The surface covered by the binder lay on a bacterial PD-(D/E)XK endonuclease-like domain-containing protein. It combined strands bearing hydrophobic side chains, loops rich in arginine and lysine, and a short polar stretch of helix. The binder was a 91-residue minibinder. All structures and changes in binding described here came from computation, not from experiment.

Target sequence: MAPYKRRTRNLYNPASDKPFSLSRSRAARFLECPRCFYLDRRLGFDRPDMPGWSLNSAVDHLLKNEFDGWRRKKEPHPMMTRNGIDAVPLAHPDLRTWRDDFQKYVGASVLHQETNLVLTGSIDDLWINTAGEWHVVDYKSTSSETPPSLDGEYRSGYKTQVEWYQWVFRQMGHPVSDTAYFVFANGLRGYRHFFNRLEFEVTILAHEGNDTWVEPAIFAIKDCLESDTIPDVSPTCDYCAYRHEIGQATSD

Starting binder sequence: DAFFFLKLALDGEEVDDDDDDDDDDYVEVFVDVSKNDDGEYVFTFTVYTSDGQKFEFTIKAPADGGSVFEKAKYYAKQVLAKVVEKLAEEQ

Structure prediction before any mutation:
Amino acid sequence: MAPYKRRTRNLYNPASDKPFSLSRSRAARFLECPRCFYLDRRLGFDRPDMPGWSLNSAVDHLLKNEFDGWRRKKEPHPMMTRNGIDAVPLAHPDLRTWRDDFQKYVGASVLHQETNLVLTGSIDDLWINTAGEWHVVDYKSTSSETPPSLDGEYRSGYKTQVEWYQWVFRQMGHPVSDTAYFVFANGLRGYRHFFNRLEFEVTILAHEGNDTWVEPAIFAIKDCLESDTIPDVSPTCDYCAYRHEIGQATSD
Amino acid sequence: DAFFFLKLALDGEEVDDDDDDDDDDYVEVFVDVSKNDDGEYVFTFTVYTSDGQKFEFTIKAPADGGSVFEKAKYYAKQVLAKVVEKLAEEQ
């Protein structure tokens, strides 16, 4: 059996004065399960990952290109008009930095001074309304027979994602609307034949976000990272449940 | 005053750009930008390697109205070249 190799880099060190980088995805891991977060960021036990879905990346890329066309024209995308959205795609010199993944410049970032954590994340898009406020925009691709919805337990992660970015851009000093938008590309499965084509139906859903949970979560994350005690199991974490069952099954 | 955080591959390779891929081998660059009495930008770079080494650099540049972040990225590449030289000297 090959030994497991613990990650030794990018670990939180309580004795260090170095600002520690905390991505949106890692913060989400904390919200799901503090123990998994601690094992990963403090101890270097990362969970095995499945490869991402390359088709979702292609959809995101094409949506970015499409909205960039309307951004250059300084006009709303027709789907924004059809939904009564009084905004246009934002033209900003730093948008490529905050959104684009070709150069590793870390997306949007802000230092939270009191915790010495650098909060990061890459957005999909920003729109600007006639009041001069920015809307956080996130692209989602799915293939479901039911209409897209933000309701339900599975969808709470989508809401916290955009609320994290609302907070980050506000800390950077930008005027951010409480309204975030999701651009859902739903792959249509109801066709008889493939013909080298998957058709999508695109829907825009609005979310009135609340970012007041973000800063308390940042402090909770800092407390977790500073502790020498592994956090309690999360009652809903399948990874913790699996680790427990396998540990019992394989111990002598 | 402004603050920027950058992740850059030390050997010139691009790092995966999704926000859940921060376990790659890269350097972290912290950039503080201020303006001095002469109206120049003063960029202070603090560079951490993935194994915990720390380097500090200062670069002054004219305030010419361009994006401060684009200037920070431009100078960060020069700073990385100096980090590579210092690491080679330790060999």

At the outset, the binder's Phe3, Phe5 and Phe30 rested against a target patch that included Pro19, Val106, Leu111 and Val118. An acidic binder loop passed the target's Arg9, while the binder's helix faced Asp94, Thr97 and Tyr105. Each mutant was compared with the parent sequence, meaning the best design up to that point.

The first mutant, D17Y, replaced a loop aspartate that lay against the like-charged Asp101 of the target. It performed on a par with the parent sequence in silico and was not kept. Tyr17 packed against the target's Val106, the binder shifted, and its Asp20 gained a salt bridge to Arg7 and a hydrogen bond to Asn10. Attractive new contacts need not add up to a net gain.

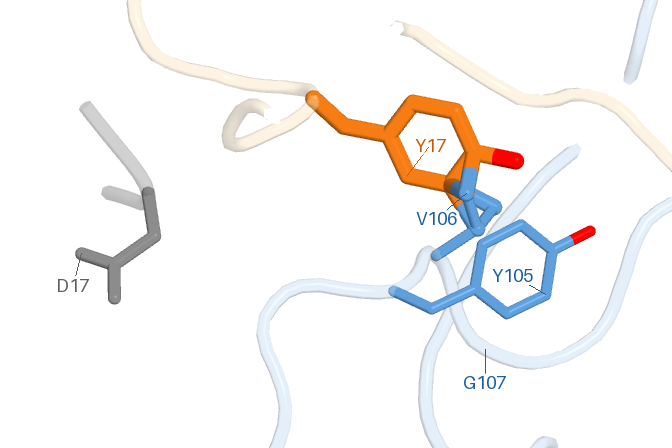
D17Y near the target's Tyr105, Val106 and Gly107, with the old binder laid onto the new pose, the old side chain gray, the new one orange and target residues blue. In every panel, a dashed line is a polar contact in that particular model; the text counts only contacts that most of the models share.

E28D shortened a binder strand residue that formed a salt bridge with the target's Lys18. The substitution was computed to be neutral and was set aside. Asp28 kept the bridge, and the binder's Tyr48 gained a hydrogen bond to the target's Asp17. The flexible lysine could apparently reach either acid.

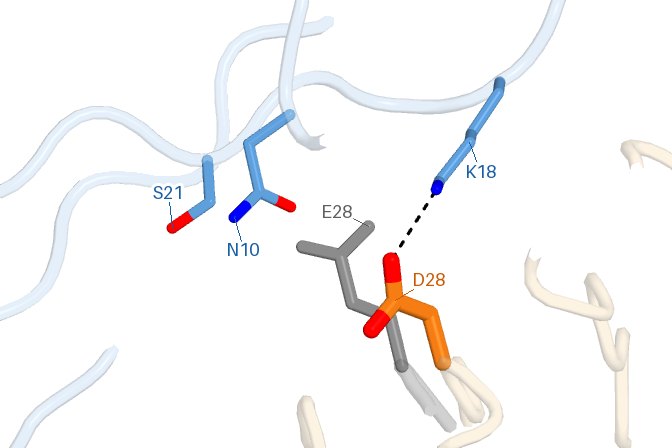
E28D with the target's Asn10, Lys18 and Ser21.

In the acidic loop, D23S removed a carboxylate that only grazed the target's Arg7 and Arg9. Predicted binding was essentially unchanged, so the parent sequence stayed. Ser23 still brushed Arg9, suggesting that so marginal a charge had contributed little.

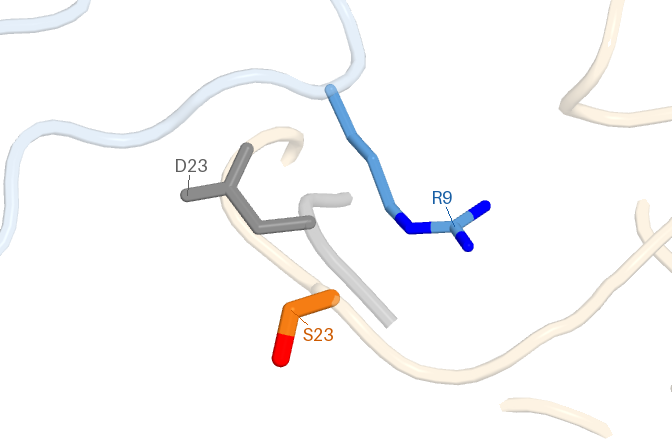
D23S beside the target's Arg9, with the old binder laid onto the new pose.

The next mutant combined D24E and F69S. The binder's Asp24 had made a backbone hydrogen bond with the target's Arg9, and Phe69, in the helix, had packed against Thr97. This mutant outperformed the parent sequence in silico and replaced it. Glu24 had no stable contact, but Ser69 hydrogen-bonded to both Asp94 and Thr97. The pose shifted, bringing the binder's Phe3 against Ser109, Tyr48 against Pro19 and Ser67 to the backbone of Pro93. A small hydroxyl plausibly suited this polar site better than a bulky ring, although neither substitution was tested alone.

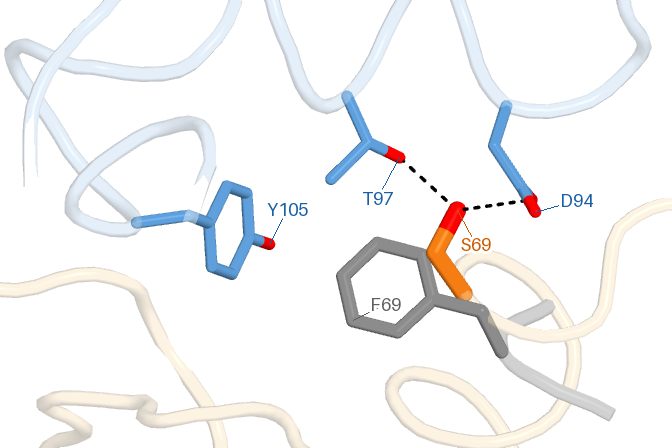
F69S with the target's Asp94, Thr97 and Tyr105.

L6V and E28R were then made together in the binder's strands, where Leu6 packed against the target's Tyr105 and Glu28 paired with Lys18. The combination was computed to be strongly unfavorable and was discarded. No reliable bound arrangement emerged, so there were no new contacts to read. Arginine may have repelled Lys18, which had accepted either acid, and the shorter valine may have lost packing, but their effects could not be separated.

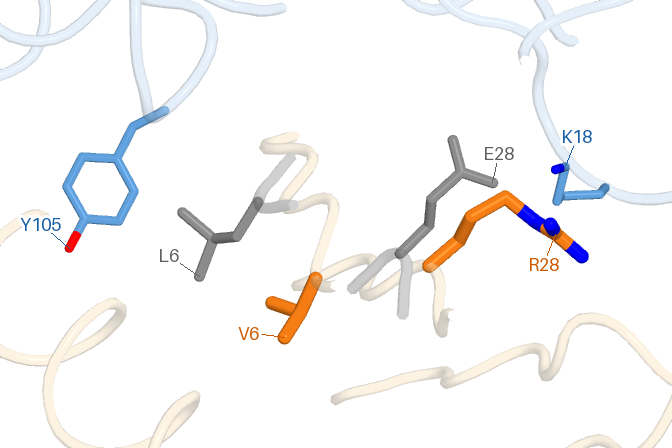
E28R and L6V with the target's Lys18 and Tyr105, the mutant laid onto the earlier design's pose.

K73Y altered a helix lysine that hydrogen-bonded to the target's Thr97, formed a salt bridge with Asp101 and lay against Tyr105. The substitution was computed to be favorable and was carried forward. Tyr73 retained only the packing on Tyr105. Elsewhere, the binder's Glu70 moved away from the like-charged Asp101, while Asp20 approached the like-charged Asp46. Contact between the two rings may have outweighed the lost polar bonds, though the contacts gave no clear explanation.

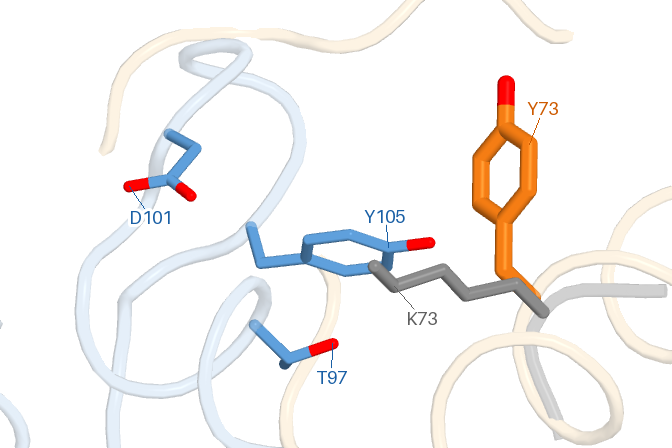
K73Y with the target's Thr97, Asp101 and Tyr105.

Just before the helix, S67P replaced a serine that hydrogen-bonded to the target's Asp94 and to the backbone of Pro93, against which it also packed. The mutant underperformed in silico, and serine was retained. Pro67 preserved the packing but neither hydrogen bond. Proline has no hydroxyl or backbone NH to donate, which probably explained the loss.

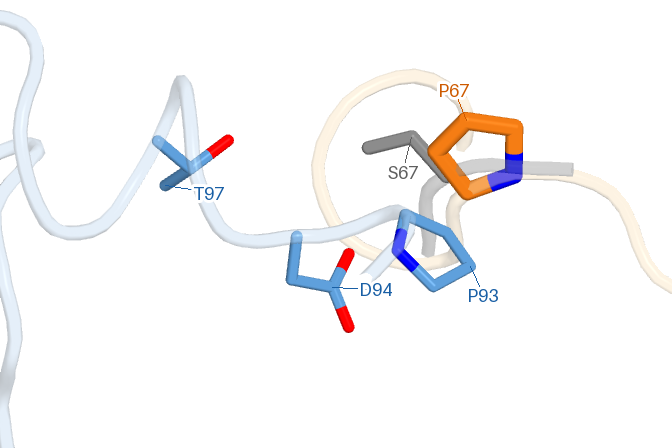
S67P with the target's Pro93, Asp94 and Thr97.

E70Q neutralized a helix glutamate that made only glancing contact with the target's Tyr105. The computed outcome was a tie, leaving the parent sequence in place. Gln70 skimmed Phe102 and Tyr105, and in this setting the charge seemed to matter little.

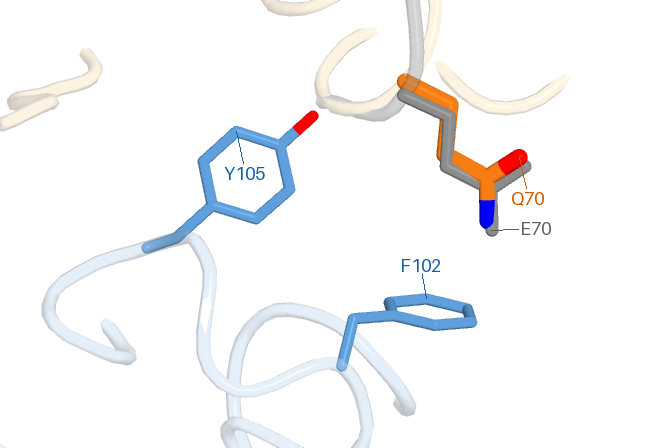
E70Q with the target's Phe102 and Tyr105.

With Y73R, the binder exchanged the ring that packed against the target's Tyr105 for a long, basic side chain. This mutant outperformed the parent sequence in silico and took its place. Arg73 kept the packing and restored the hydrogen bond to Thr97. Farther away, the binder's Glu13 and Asp20 formed salt bridges with Lys104 and Arg26, and its Asp17 hydrogen-bonded to Ser21. Charge alone was an unlikely cause, since lysine had trailed tyrosine. More plausibly, the flat guanidinium group combined ring-like packing with hydrogen bonding.

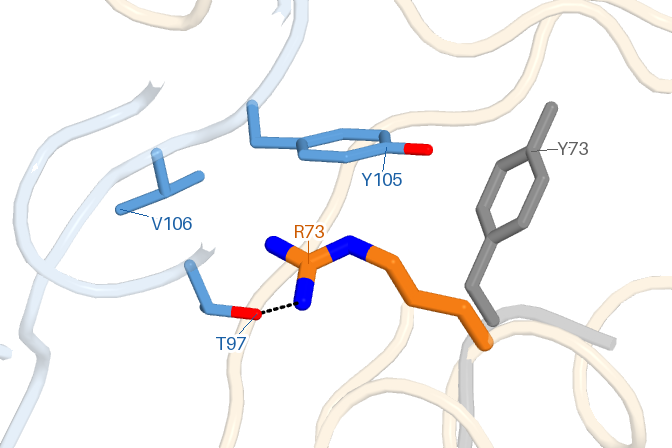
Y73R with the target's Thr97, Tyr105 and Val106.

R73A cut that side chain back to a methyl group, removing the atoms that met the target's Thr97 and Tyr105. It was computed to be unfavorable and was dropped. Ala73 made no lasting contact, and the bridge from the binder's Glu13 to Lys104 also disappeared. Alanine was presumably too short to span the gap.

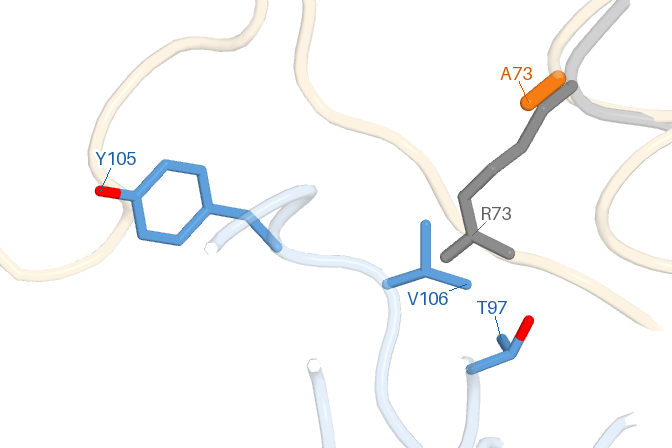
R73A with the target's Thr97, Tyr105 and Val106.

E70Q was tried again in the parent sequence containing Arg73, where Glu70 lightly touched the target's Pro93, Asp94 and Arg96. Here it underperformed in silico and was rejected. Gln70 grazed Thr97 and Phe102, while the binder lost Phe5's backbone hydrogen bond to Ser109 and Asp25's salt bridge to Arg9. The glutamate may have helped position Arg73, roughly one helical turn away. Whatever the cause, the same substitution fared differently in a different background.

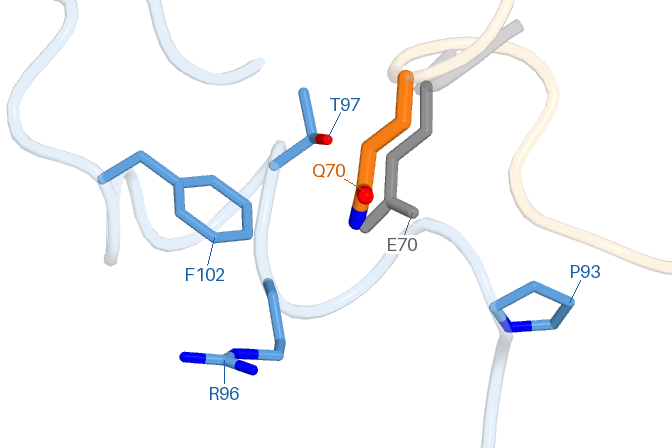
E70Q with the target's Pro93, Arg96, Thr97 and Phe102.

D21H changed an aspartate in the acidic loop that had no persistent contact with the target. The mutant underperformed by a wide margin in silico and was not kept. His21 made no steady contact either, but the binder shifted. It gained packing on the target's Thr120 and Tyr105 and a hydrogen bond to Ser23, while losing the links from its Phe5 to Ser109, Lys7 to Asn10 and Glu13 to Lys104. Asp21 may have acted indirectly, through the loop's shape or overall charge.

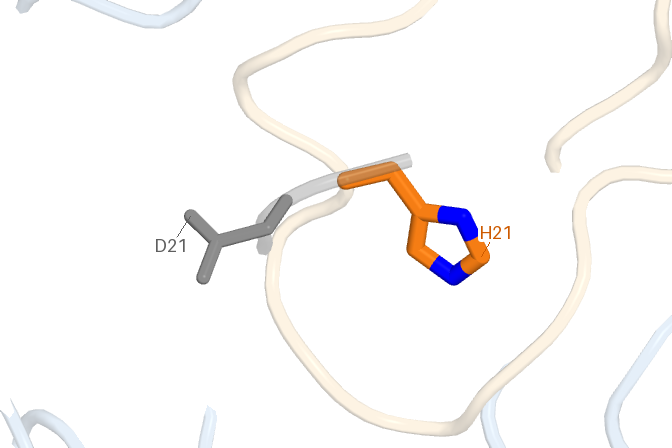
D21H, with the old binder laid onto the new pose and no target residue near enough to draw.

R73M put a long, nonpolar side chain in place of the arginine that engaged the target's Thr97 and Tyr105. The result was computed to be unfavorable, so arginine stayed. Met73 found no stable partner. The binder's Leu6 and Lys7 gained packing on Val106 and Tyr105, but its Glu13, Glu14 and Asp17 lost contacts. Length alone seemed insufficient without a flat or hydrogen-bonding tip.

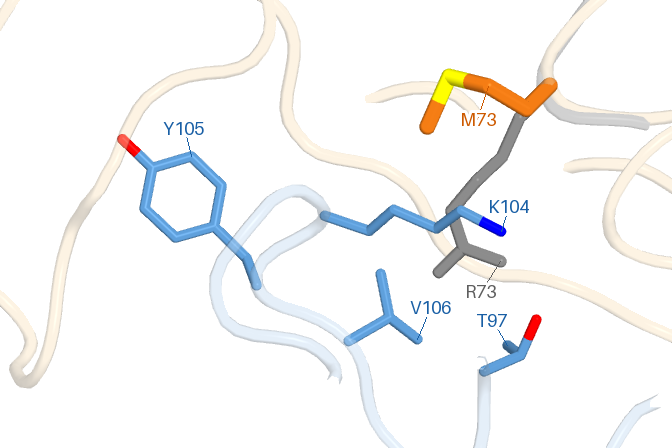
R73M with the target's Thr97, Lys104, Tyr105 and Val106.

On a binder strand, Y26D replaced a tyrosine that sat at the fringe of the target's Arg9 and Asn10. This mutant underperformed in silico and was set aside. Asp26 failed to engage the target despite the nearby arginine, and the pose shifted, breaking contacts with the target's Lys104, Tyr105 and Ser21. Aspartate is poorly suited to strands and may have unsettled the binder's sheet.

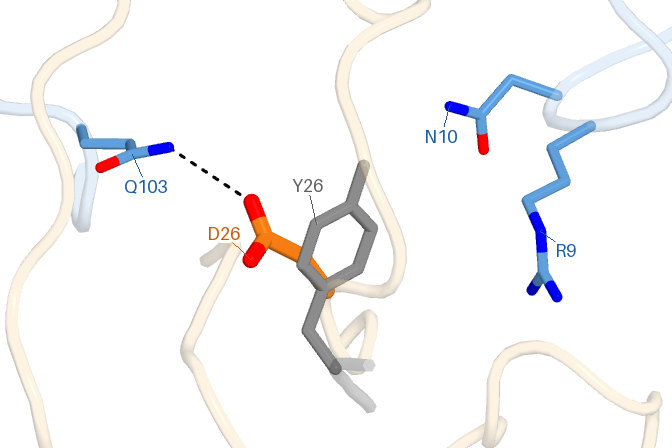
Y26D with the target's Arg9, Asn10 and Gln103.

Another mutant paired K7S with D18H. The binder's Lys7, in a strand, had hydrogen-bonded to the target's Asn10, and Asp18, in the loop, to Ser23. Together the substitutions were computed to be unfavorable, and neither was retained. Ser7 merely brushed Arg9, as His18 did Arg9 and Asn10. The binder's Asp19 picked up Arg7 and Asn10, but Phe5 lost its hold on Ser109 and Val118. Giving up the original hydrogen bonds may have loosened the interface, though neither substitution could be singled out.

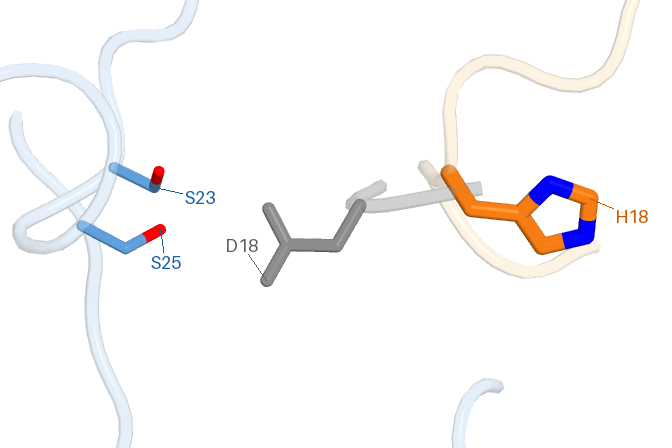
D18H with the target's Ser23 and Ser25.

D51K reversed the charge of a binder loop residue that had no steady partner on the target. It outperformed the parent sequence in silico and was adopted. Lys51 likewise stayed clear of the target, while the binder's Asp18 gained a salt bridge to Arg26 and Asp25 lost its bridge to Arg9. The contacts did not account for the gain, although easing repulsion within this very acidic binder was one possibility.

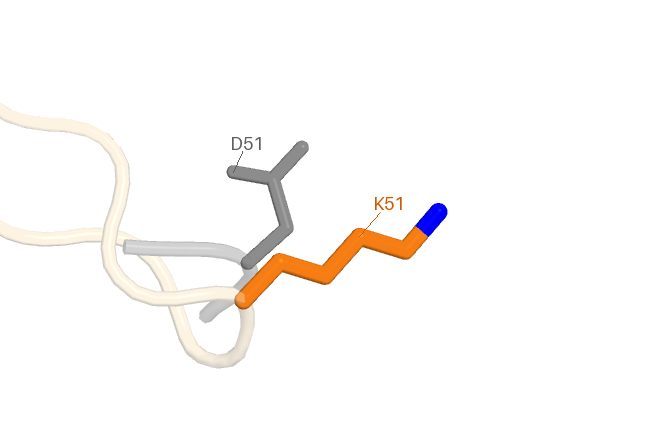
D51K, with no target residue close enough to be shown.

D17P replaced the binder's loop aspartate, which by now hydrogen-bonded to the target's Ser21 and packed against Val106. The substitution was computed to be favorable and entered the parent sequence. Pro17 made a backbone hydrogen bond with Asn10, and the binder's Glu14 and Asp16 settled against Lys104 and Tyr105. In exchange, Phe5 left Val106, Tyr26 lost a hydrogen bond to Asn10, and Lys7 approached the like-charged Arg9. Proline may have stiffened the loop in a useful shape, something tyrosine, tried in an earlier background, would not have done.

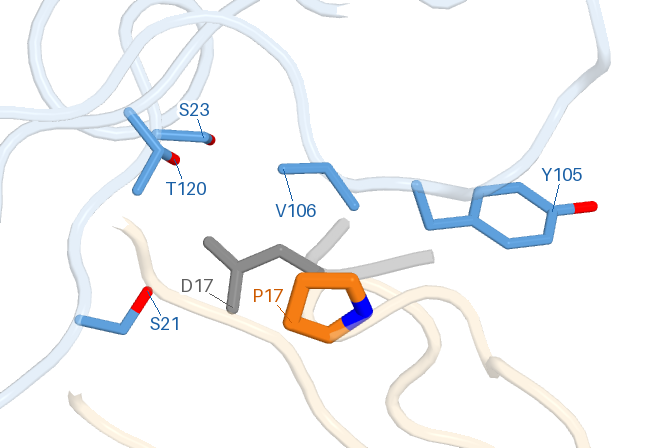
D17P with the target's Ser21, Ser23, Tyr105, Val106 and Thr120.

That mutant was the best design overall. It carried D17P, D24E, D51K, F69S and K73R, outperformed the starting binder by a wide margin in silico, and had a confidently predicted interface.

Final binder sequence: DAFFFLKLALDGEEVDPDDDDDDEDYVEVFVDVSKNDDGEYVFTFTVYTSKGQKFEFTIKAPADGGSVSEKARYYAKQVLAKVVEKLAEEQ

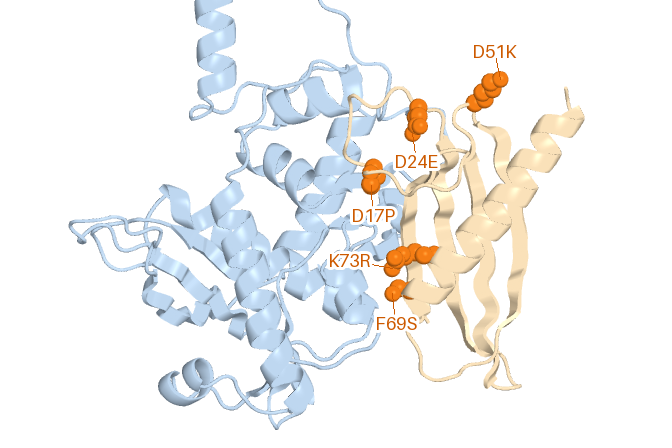
The whole final complex, with the target pale blue, the binder pale orange and side chains that differ from the start shown as orange spheres.

Taken together, the predictions favored a binder that matched each part of this surface. Aromatic side chains at binder positions 3, 5, 30 and 48 covered the target's Pro19, Leu111 and Val118, with backbone hydrogen bonds to Ser109, although these positions were never varied. The target's Arg7, Arg26 and Arg41 were met by loop aspartates at 18 and 20, helped apparently by proline at 17, and Lys18 accepted either acid at 28. Small hydrogen-bond donors at 67 and 69 suited the target's Pro93, Asp94 and Thr97. Arginine was the preferred residue at 73, where it finally rested against Lys104 and Val106, and it did better with glutamate than glutamine at 70. Lysine was favored over aspartate at 51, away from the target.

The predictions argued against proline at 67, alanine or methionine at 73, aspartate at 26, and the pairs L6V with E28R and K7S with D18H. They also strongly disfavored histidine at 21, a position that mattered without steadily touching the target.